Client: Which surface of the target does this binder cover?

Consultant: A mostly helical patch, with adjoining loops, on a Fido domain-containing protein from Pseudomonadota. Leucines and aromatic rings lie there among charged side chains. The structures and outcomes here all come from computational prediction, with nothing measured in a lab.

Client: The target sequence is: MDRQSPIPALPHPDVVRSLKQRLDRLRPLSKGALDTLAAWYEVELTYTSNAIEGNTLTRSETALVLEQGITVRGKPLKDHLEAIDHRDAWRFVRELAQRGTPVYELDIRQIHALVLGRSDRDEAGRYSQRQRMISGSLAVLPAPAEIPARMGDFAHWLASAAPNPETAFEAHFRLAAIHPFSDGNGRTARLLMNLILLQAGYPPLVIAPEQRPDYVDALEARHAHSETGPWLIFMEARLIEGLERYLEILAKEQDAGDSTHG

The starting 85-residue minibinder is: MSAKEKLRELAARIAEEVERGELSGSLEEVVEALLYGLGDLYLEFRPDEEKVGAVYRFTERAFRIESEEELREFLRDFRAWIDSI

Co-folded model of the target and the binder:
Amino acid sequence: MDRQSPIPALPHPDVVRSLKQRLDRLRPLSKGALDTLAAWYEVELTYTSNAIEGNTLTRSETALVLEQGITVRGKPLKDHLEAIDHRDAWRFVRELAQRGTPVYELDIRQIHALVLGRSDRDEAGRYSQRQRMISGSLAVLPAPAEIPARMGDFAHWLASAAPNPETAFEAHFRLAAIHPFSDGNGRTARLLMNLILLQAGYPPLVIAPEQRPDYVDALEARHAHSETGPWLIFMEARLIEGLERYLEILAKEQDAGDSTHG
Amino acid sequence: MSAKEKLRELAARIAEEVERGELSGSLEEVVEALLYGLGDLYLEFRPDEEKVGAVYRFTERAFRIESEEELREFLRDFRAWIDSI
């Protein structure tokens, strides 16, 4: 199944390709643009990915924690640690993407180790030895004893796959379907997906907390009912939003430089 | 200077500070610096499976350091390992 399963095609690949080509024509990006994008995504990805998993920090509170090292009154310590953990994991993912080599199984465990490193030290990087359940899901997860073999097969498939959005979405789904960790599976899957997108020259994909119901429903439809369409429609829409955001930010940088023509 | 040499120097400096009882930051700050160095070392040693695996195990251990005694033991073992390769 794993090595021979086809990767599902995007619903609107020509739209994605057109936007990607526009982005590629603007490259290489200036250091100023790269720094602006990096700073924005570090806060945005940390906030949104943690909020999807129940973290209570707002976007502005997340920015304060990450940028100024302050604690937010009335919010759990664990939520602060999760923000710091996710920022560190994201920085690691950005560095790993620049290497341009296949993603290995240990890379996935290292990402997870960072995701839980401060917030759940005992589970950081460890495959679960206990049966897991996804709350509200009808999906059947592998038994704990099956996890090492399933992760080995997944990593073998991933190492042979070309980095592109289809692979990124498939990698997210397959990791979520194995659910190898006791916690942190969602954050790890989103970071792995974004690693592959970065390798392919795409902007990071953001799933907003308000989109969580559609995201979870799309994942469940595929996982429990083998309905791939909703998954691809949802994820492609988020990819398109990311490409449009990049292009908008870059257009503002260009307009600032051109404002003297007015 | 390589990630290996930078972390080796950092580990040596912290080990000396622990021996003198003069740790220059909080335990949390010191462990954080080691963790950043281990992340850089992981990337430098990639894809050497044996070295990357060892760095990964030190990283897991570093997350669990809760005392200067554990820090001392970590540094002793890490320094012995890094000098052996």

Does valine in place of the binder's Pro47 hurt binding? That loop proline rests against the target's Tyr104.

Consultant: Yes, predicted binding suffers badly, and no reliable bound arrangement emerges. Proline probably shapes the loop as well as meeting the tyrosine ring.

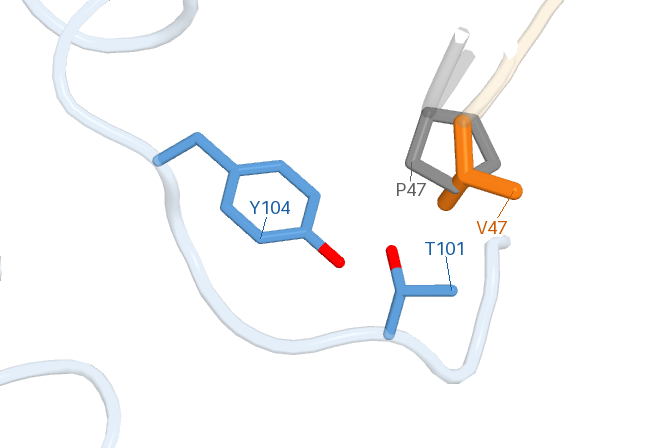
Valine (orange) in place of Pro47 (gray), with target Thr101 and Tyr104 (blue). Dashes in these pictures mark polar contacts in a single prediction; the text counts only contacts that most of the models share.

Client: Say we put tyrosine in place of Glu44, which grazes target Arg99 from the binder's second helix. Gain, loss or no real change?

Consultant: No real change is predicted, so the starting design remains the baseline. The tyrosine finds no lasting contact, suggesting that this position is peripheral.

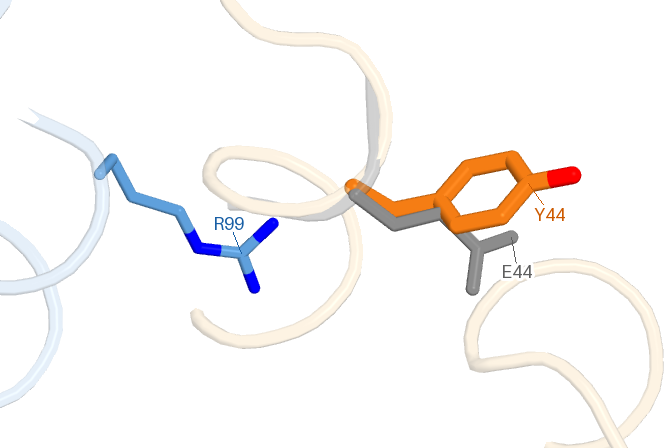
Tyrosine in place of Glu44, with target Arg99.

Client: Binder Tyr42, on that helix, lies against target Phe92, Leu106 and Gln110 and hydrogen-bonds to Asp107 and the backbone of Leu106 and Asp107. Lysine in its place: good idea or bad?

Consultant: Bad idea; predicted binding drops sharply, with no convincing placement on the target. A flexible, charged chain probably cannot reproduce the ring's combination of packing and hydrogen bonding.

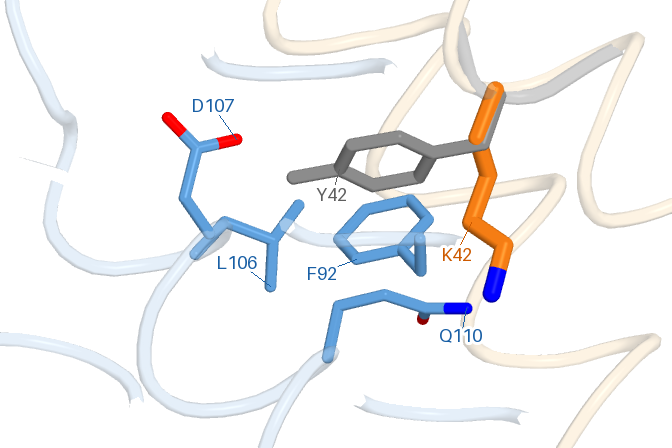
Lysine in place of Tyr42, overlaid on the baseline pose, with target Phe92, Leu106, Asp107 and Gln110.

Client: Take leucine in place of Glu44 with alanine in place of Arg46. Glu44 only skims the target, while the loop arginine contacts target Leu96 and Tyr104, salt-bridges Asp107, and hydrogen-bonds to Thr101 and the Pro102 backbone. Does this variant bind more or less avidly?

Consultant: Far less avidly, by prediction, and the complex becomes uncertain. Losing the arginine's network is the likelier cause, though neither substitution appears alone.

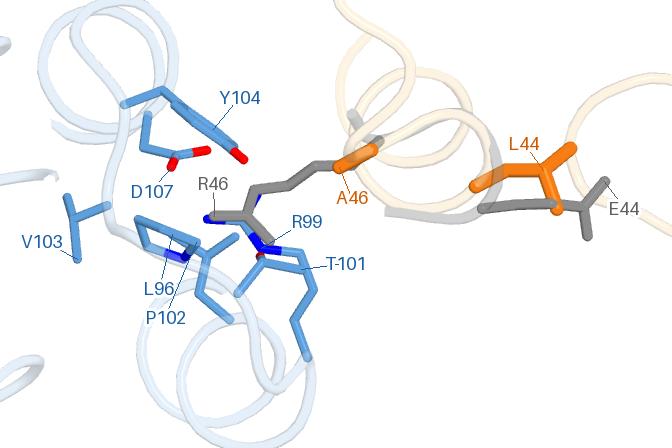
Alanine in place of Arg46 and leucine in place of Glu44, with target residues including Leu96, Arg99, Tyr104 and Asp107.

Client: Would glutamine in place of Arg64 hurt? From the binder's third helix, the arginine hydrogen-bonds to the backbone of target Asp122 but sits near the like-charged Arg126.

Consultant: Yes, modelled binding suffers. Glutamine leans on target Arg121, while binder Tyr36 and Tyr56 lose packing against target Asp88 and Gln110, respectively. Relieving the repulsion may not repay those losses and the missing hydrogen bond.

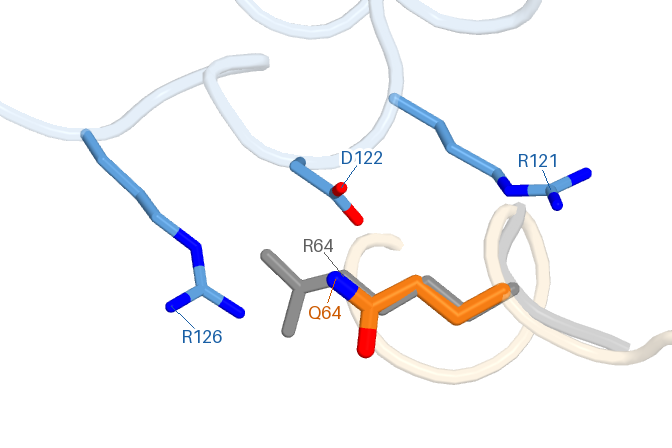
Glutamine in place of Arg64, with target Arg121, Asp122 and Arg126.

Client: Suppose we put glutamine in place of Gly39, which just brushes target Phe92 from the second helix. Gain or loss?

Consultant: A predicted gain, and this variant becomes the baseline. Glutamine packs against Phe92, and binder Tyr36 adds a hydrogen bond to target Arg118. The side chain plausibly fills space that glycine leaves empty, and glutamine generally suits a helix better.

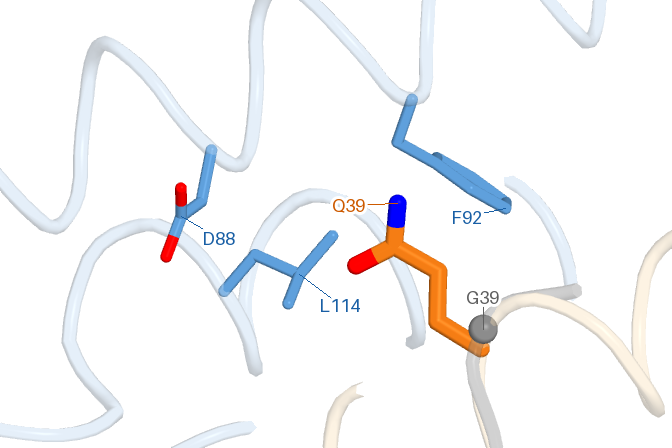
Glutamine in place of Gly39, with target Asp88, Phe92 and Leu114.

Client: What about asparagine in place of Tyr42 plus tyrosine in place of Arg46? Both old residues engage target Asp107 and nearby hydrophobic side chains. Good idea or bad?

Consultant: Bad idea; computed binding falls steeply. The binder sits differently, with Asn42 making no stable contact and Tyr46 meeting target Asp153 and His156. The original pair probably anchors the binder around Asp107, though their shares cannot be separated here.

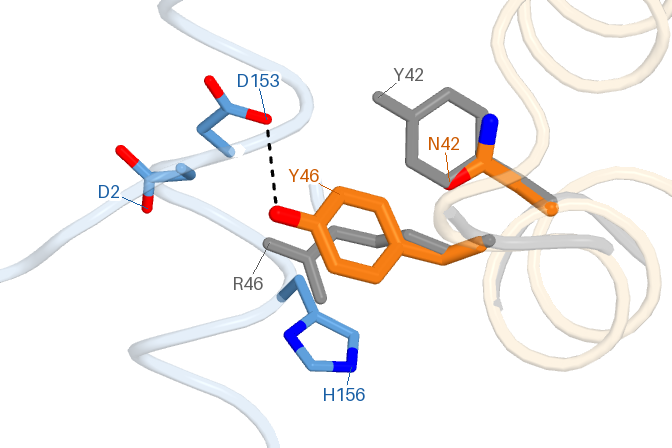
Tyrosine in place of Arg46 and asparagine in place of Tyr42, with the old binder overlaid on the new pose, and target Asp2, Asp153 and His156.

Client: Binder Tyr56, in the third helix, lies against target Leu106, Arg109 and Gln110 and hydrogen-bonds to the Gly125 backbone. With phenylalanine in its place, is binding more or less avid?

Consultant: Much more avid in the prediction, making this the baseline. The ring keeps its packing partners and now rests on Gly125, while binder Gln39 reaches target Leu114. Perhaps the hydroxyl costs more to bury than its hydrogen bond returns.

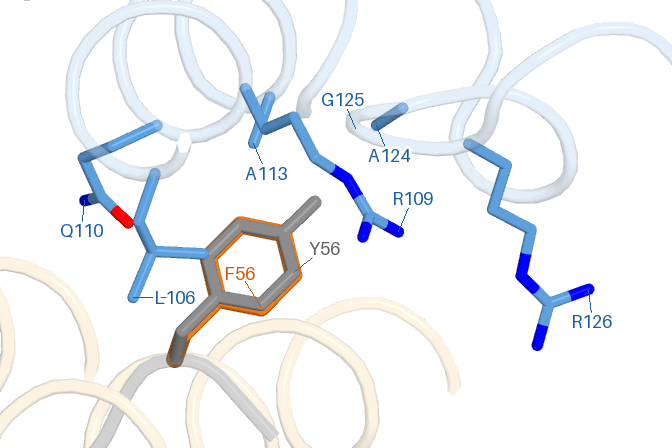
Phenylalanine in place of Tyr56, with target residues including Leu106, Arg109, Gln110 and Gly125.

Client: Does tryptophan in place of Phe56, amid those same target neighbours, do any harm?

Consultant: No, it is predicted to be essentially neutral, and phenylalanine stays. Tryptophan adds contact with target Ala113, but binder Val52 loses its packing against target Leu106. The site seems to accept a larger ring without rewarding it.

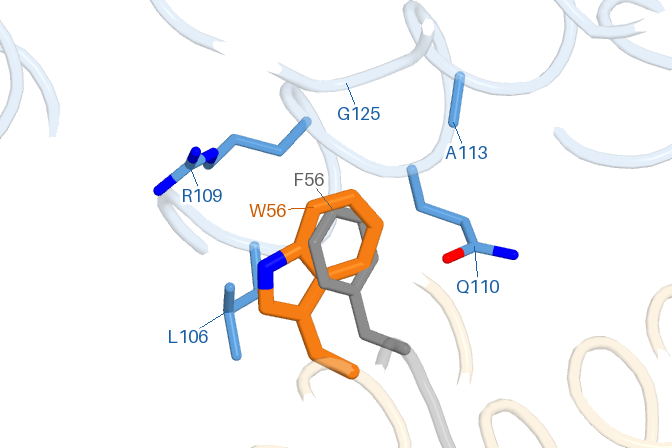
Tryptophan in place of Phe56, with target Leu106, Arg109, Gln110, Ala113 and Gly125.

Client: Say we put tyrosine in place of Glu60, which salt-bridges target Arg126 from the third helix. Gain, loss or neither?

Consultant: A large predicted loss, leaving no dependable docking. The likely reason is that Arg126 loses its acidic partner, though the ring's bulk could also interfere.

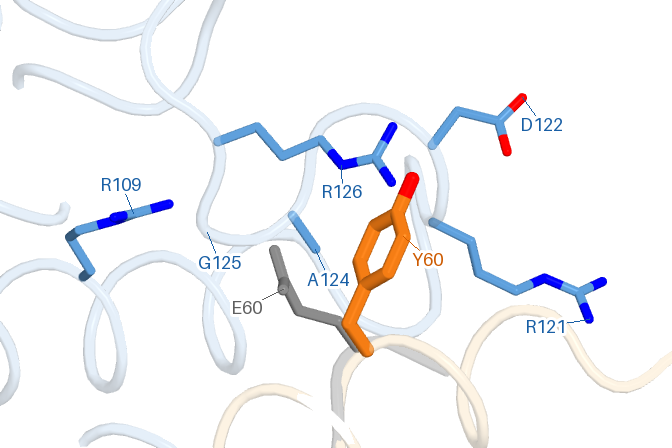
Tyrosine in place of Glu60, overlaid on the baseline pose, with target residues including Arg109, Asp122 and Arg126.

Client: Serine in place of Phe56, with glutamate in place of Phe63: good idea or bad? The first ring occupies the site by target Leu106, and the second, farther along the helix, covers target Ala113 and Gly117.

Consultant: Bad idea; expected binding drops a long way. Both new residues hardly reach the target. Binder Glu32 also loses its salt bridge to target Arg118, and binder Tyr36 its hold on target Asp88. Removing both rings may loosen the wider interface.

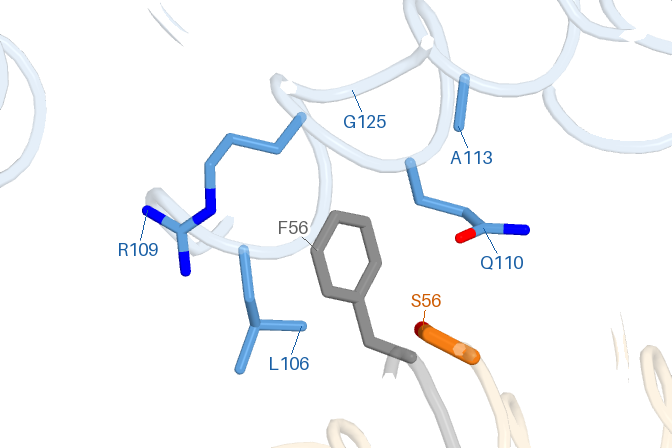
Serine in place of Phe56, with target Leu106, Arg109, Gln110, Ala113 and Gly125.

Client: And serine in place of Phe63 alone, removing the ring over Ala113 and Gly117? More or less avid than the baseline?

Consultant: About equally avid, as modelled, so the baseline stands. Serine merely grazes target Arg121, so this ring appears dispensable. That points toward Phe56 in the preceding loss, although glutamate at 63 could carry its own penalty.

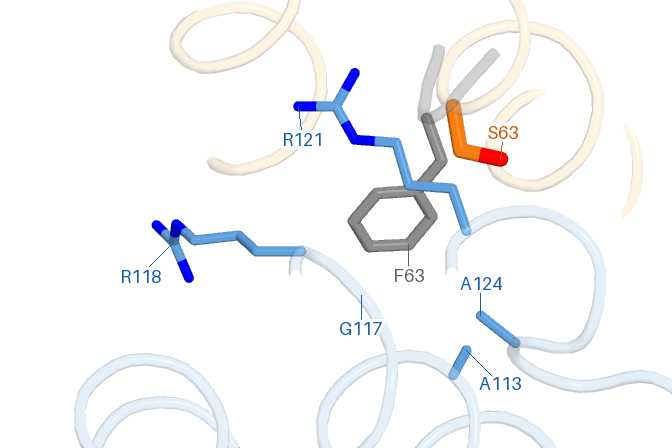
Serine in place of Phe63, with target residues including Ala113, Gly117 and Arg121.

Client: Binder Leu43, in the second helix, nestles against target Phe92, Glu95, Leu96 and Arg99. Before I order lysine in its place, does it hurt?

Consultant: Yes, predicted binding weakens. Lysine forms a salt bridge with Glu95 and a hydrogen bond from its backbone to Arg99, but stops packing against Leu96 and Arg99. Hydrophobic fit seems to matter more here than an added charge pair.

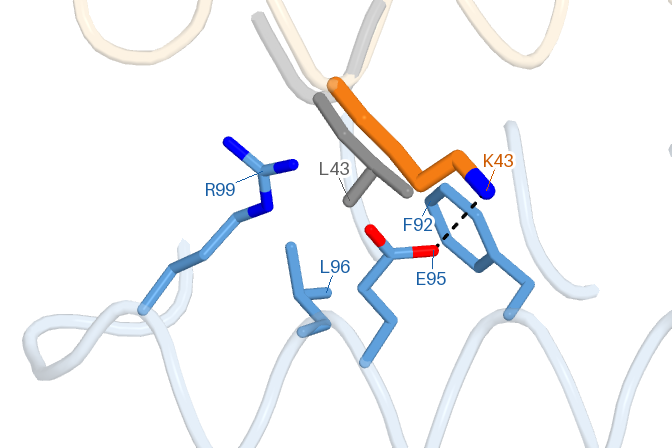
Lysine in place of Leu43, with target Phe92, Glu95, Leu96 and Arg99.

Client: Suppose the third helix takes valine in place of Gly53 and histidine in place of Arg64. The glycine skims target Leu106, and the arginine bonds to the target's Asp122 backbone near Arg126. Gain or loss?

Consultant: A computed gain, and both substitutions join the baseline. Valine still only brushes Leu106, while histidine packs against target Arg121 and hydrogen-bonds to Asp122. Histidine may ease repulsion while keeping a bond that glutamine lacks, and valine may stiffen the helix, but neither can be credited alone.

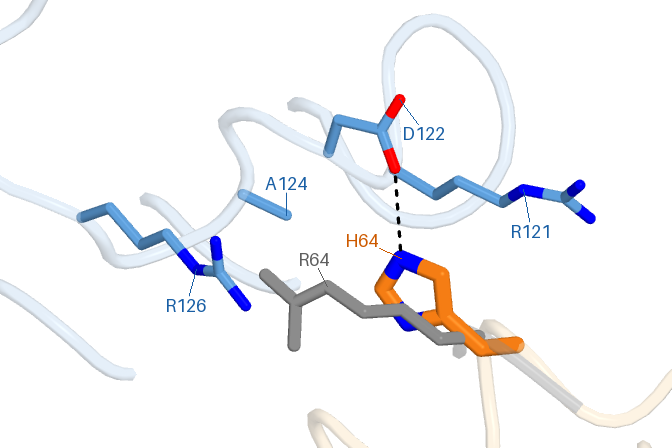
Histidine in place of Arg64, with target Arg121, Asp122, Ala124 and Arg126.

Client: Glutamine in place of Glu66, a binder loop residue that lies against target Arg121 and salt-bridges it: good idea or bad?

Consultant: Neither, really. Predicted binding holds steady, and the baseline keeps glutamate. Glutamine makes only glancing contact with Arg121, so that bridge seems to contribute little, perhaps because water competes for it.

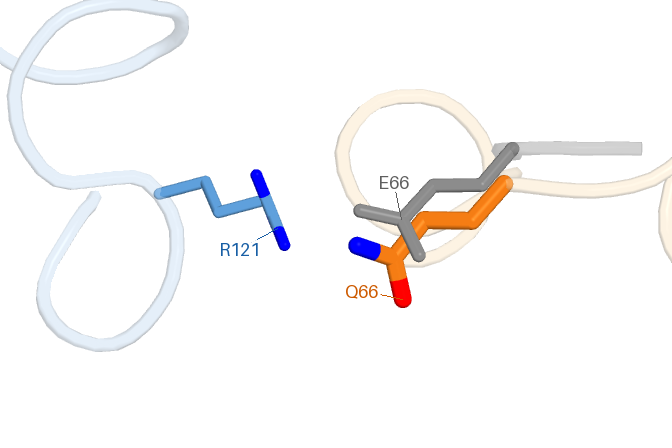
Glutamine in place of Glu66, with target Arg121.

Client: Which design comes out best overall?

Consultant: The one carrying Gln39, Val53, Phe56 and His64. It has a confidently modelled interface and is predicted to bind far better than the start. Its sequence is: MSAKEKLRELAARIAEEVERGELSGSLEEVVEALLYGLQDLYLEFRPDEEKVVAVFRFTERAFHIESEEELREFLRDFRAWIDSI

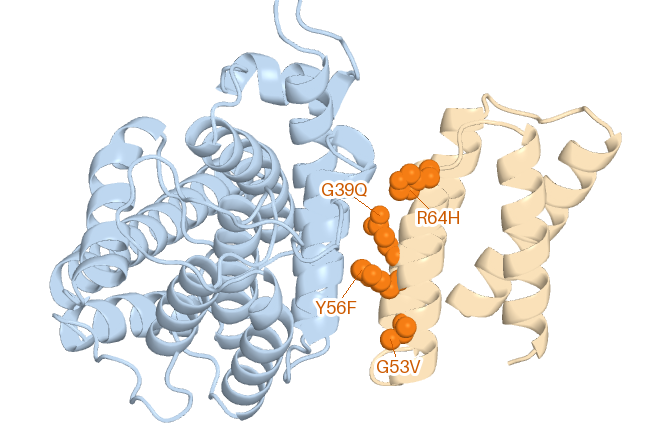
The final complex, with the target pale blue, the binder pale orange and the substituted side chains as orange spheres.

Client: So what does this target want from a binder?

Consultant: The predictions favor keeping the binder's Tyr42 and probably Arg46 to pack and hydrogen-bond around target Asp107, flanked by hydrophobic Leu43 and rigid Pro47. They favor an aromatic ring without a hydroxyl at binder position 56, glutamine over glycine at 39, and an acid at 60 facing target Arg126. Val53 and His64 are favored as a pair.

Binder positions 44, 63 and 66 each tolerate a substitution. What the predictions discourage is lysine at 42 or 43, removing the rings at 56 and 63 together, and trading the acid at 60 for tyrosine. Polar contacts need judging site by site, since the salt bridge at 60 appears important, the one at 66 optional, and a new one at 43 no substitute for packing.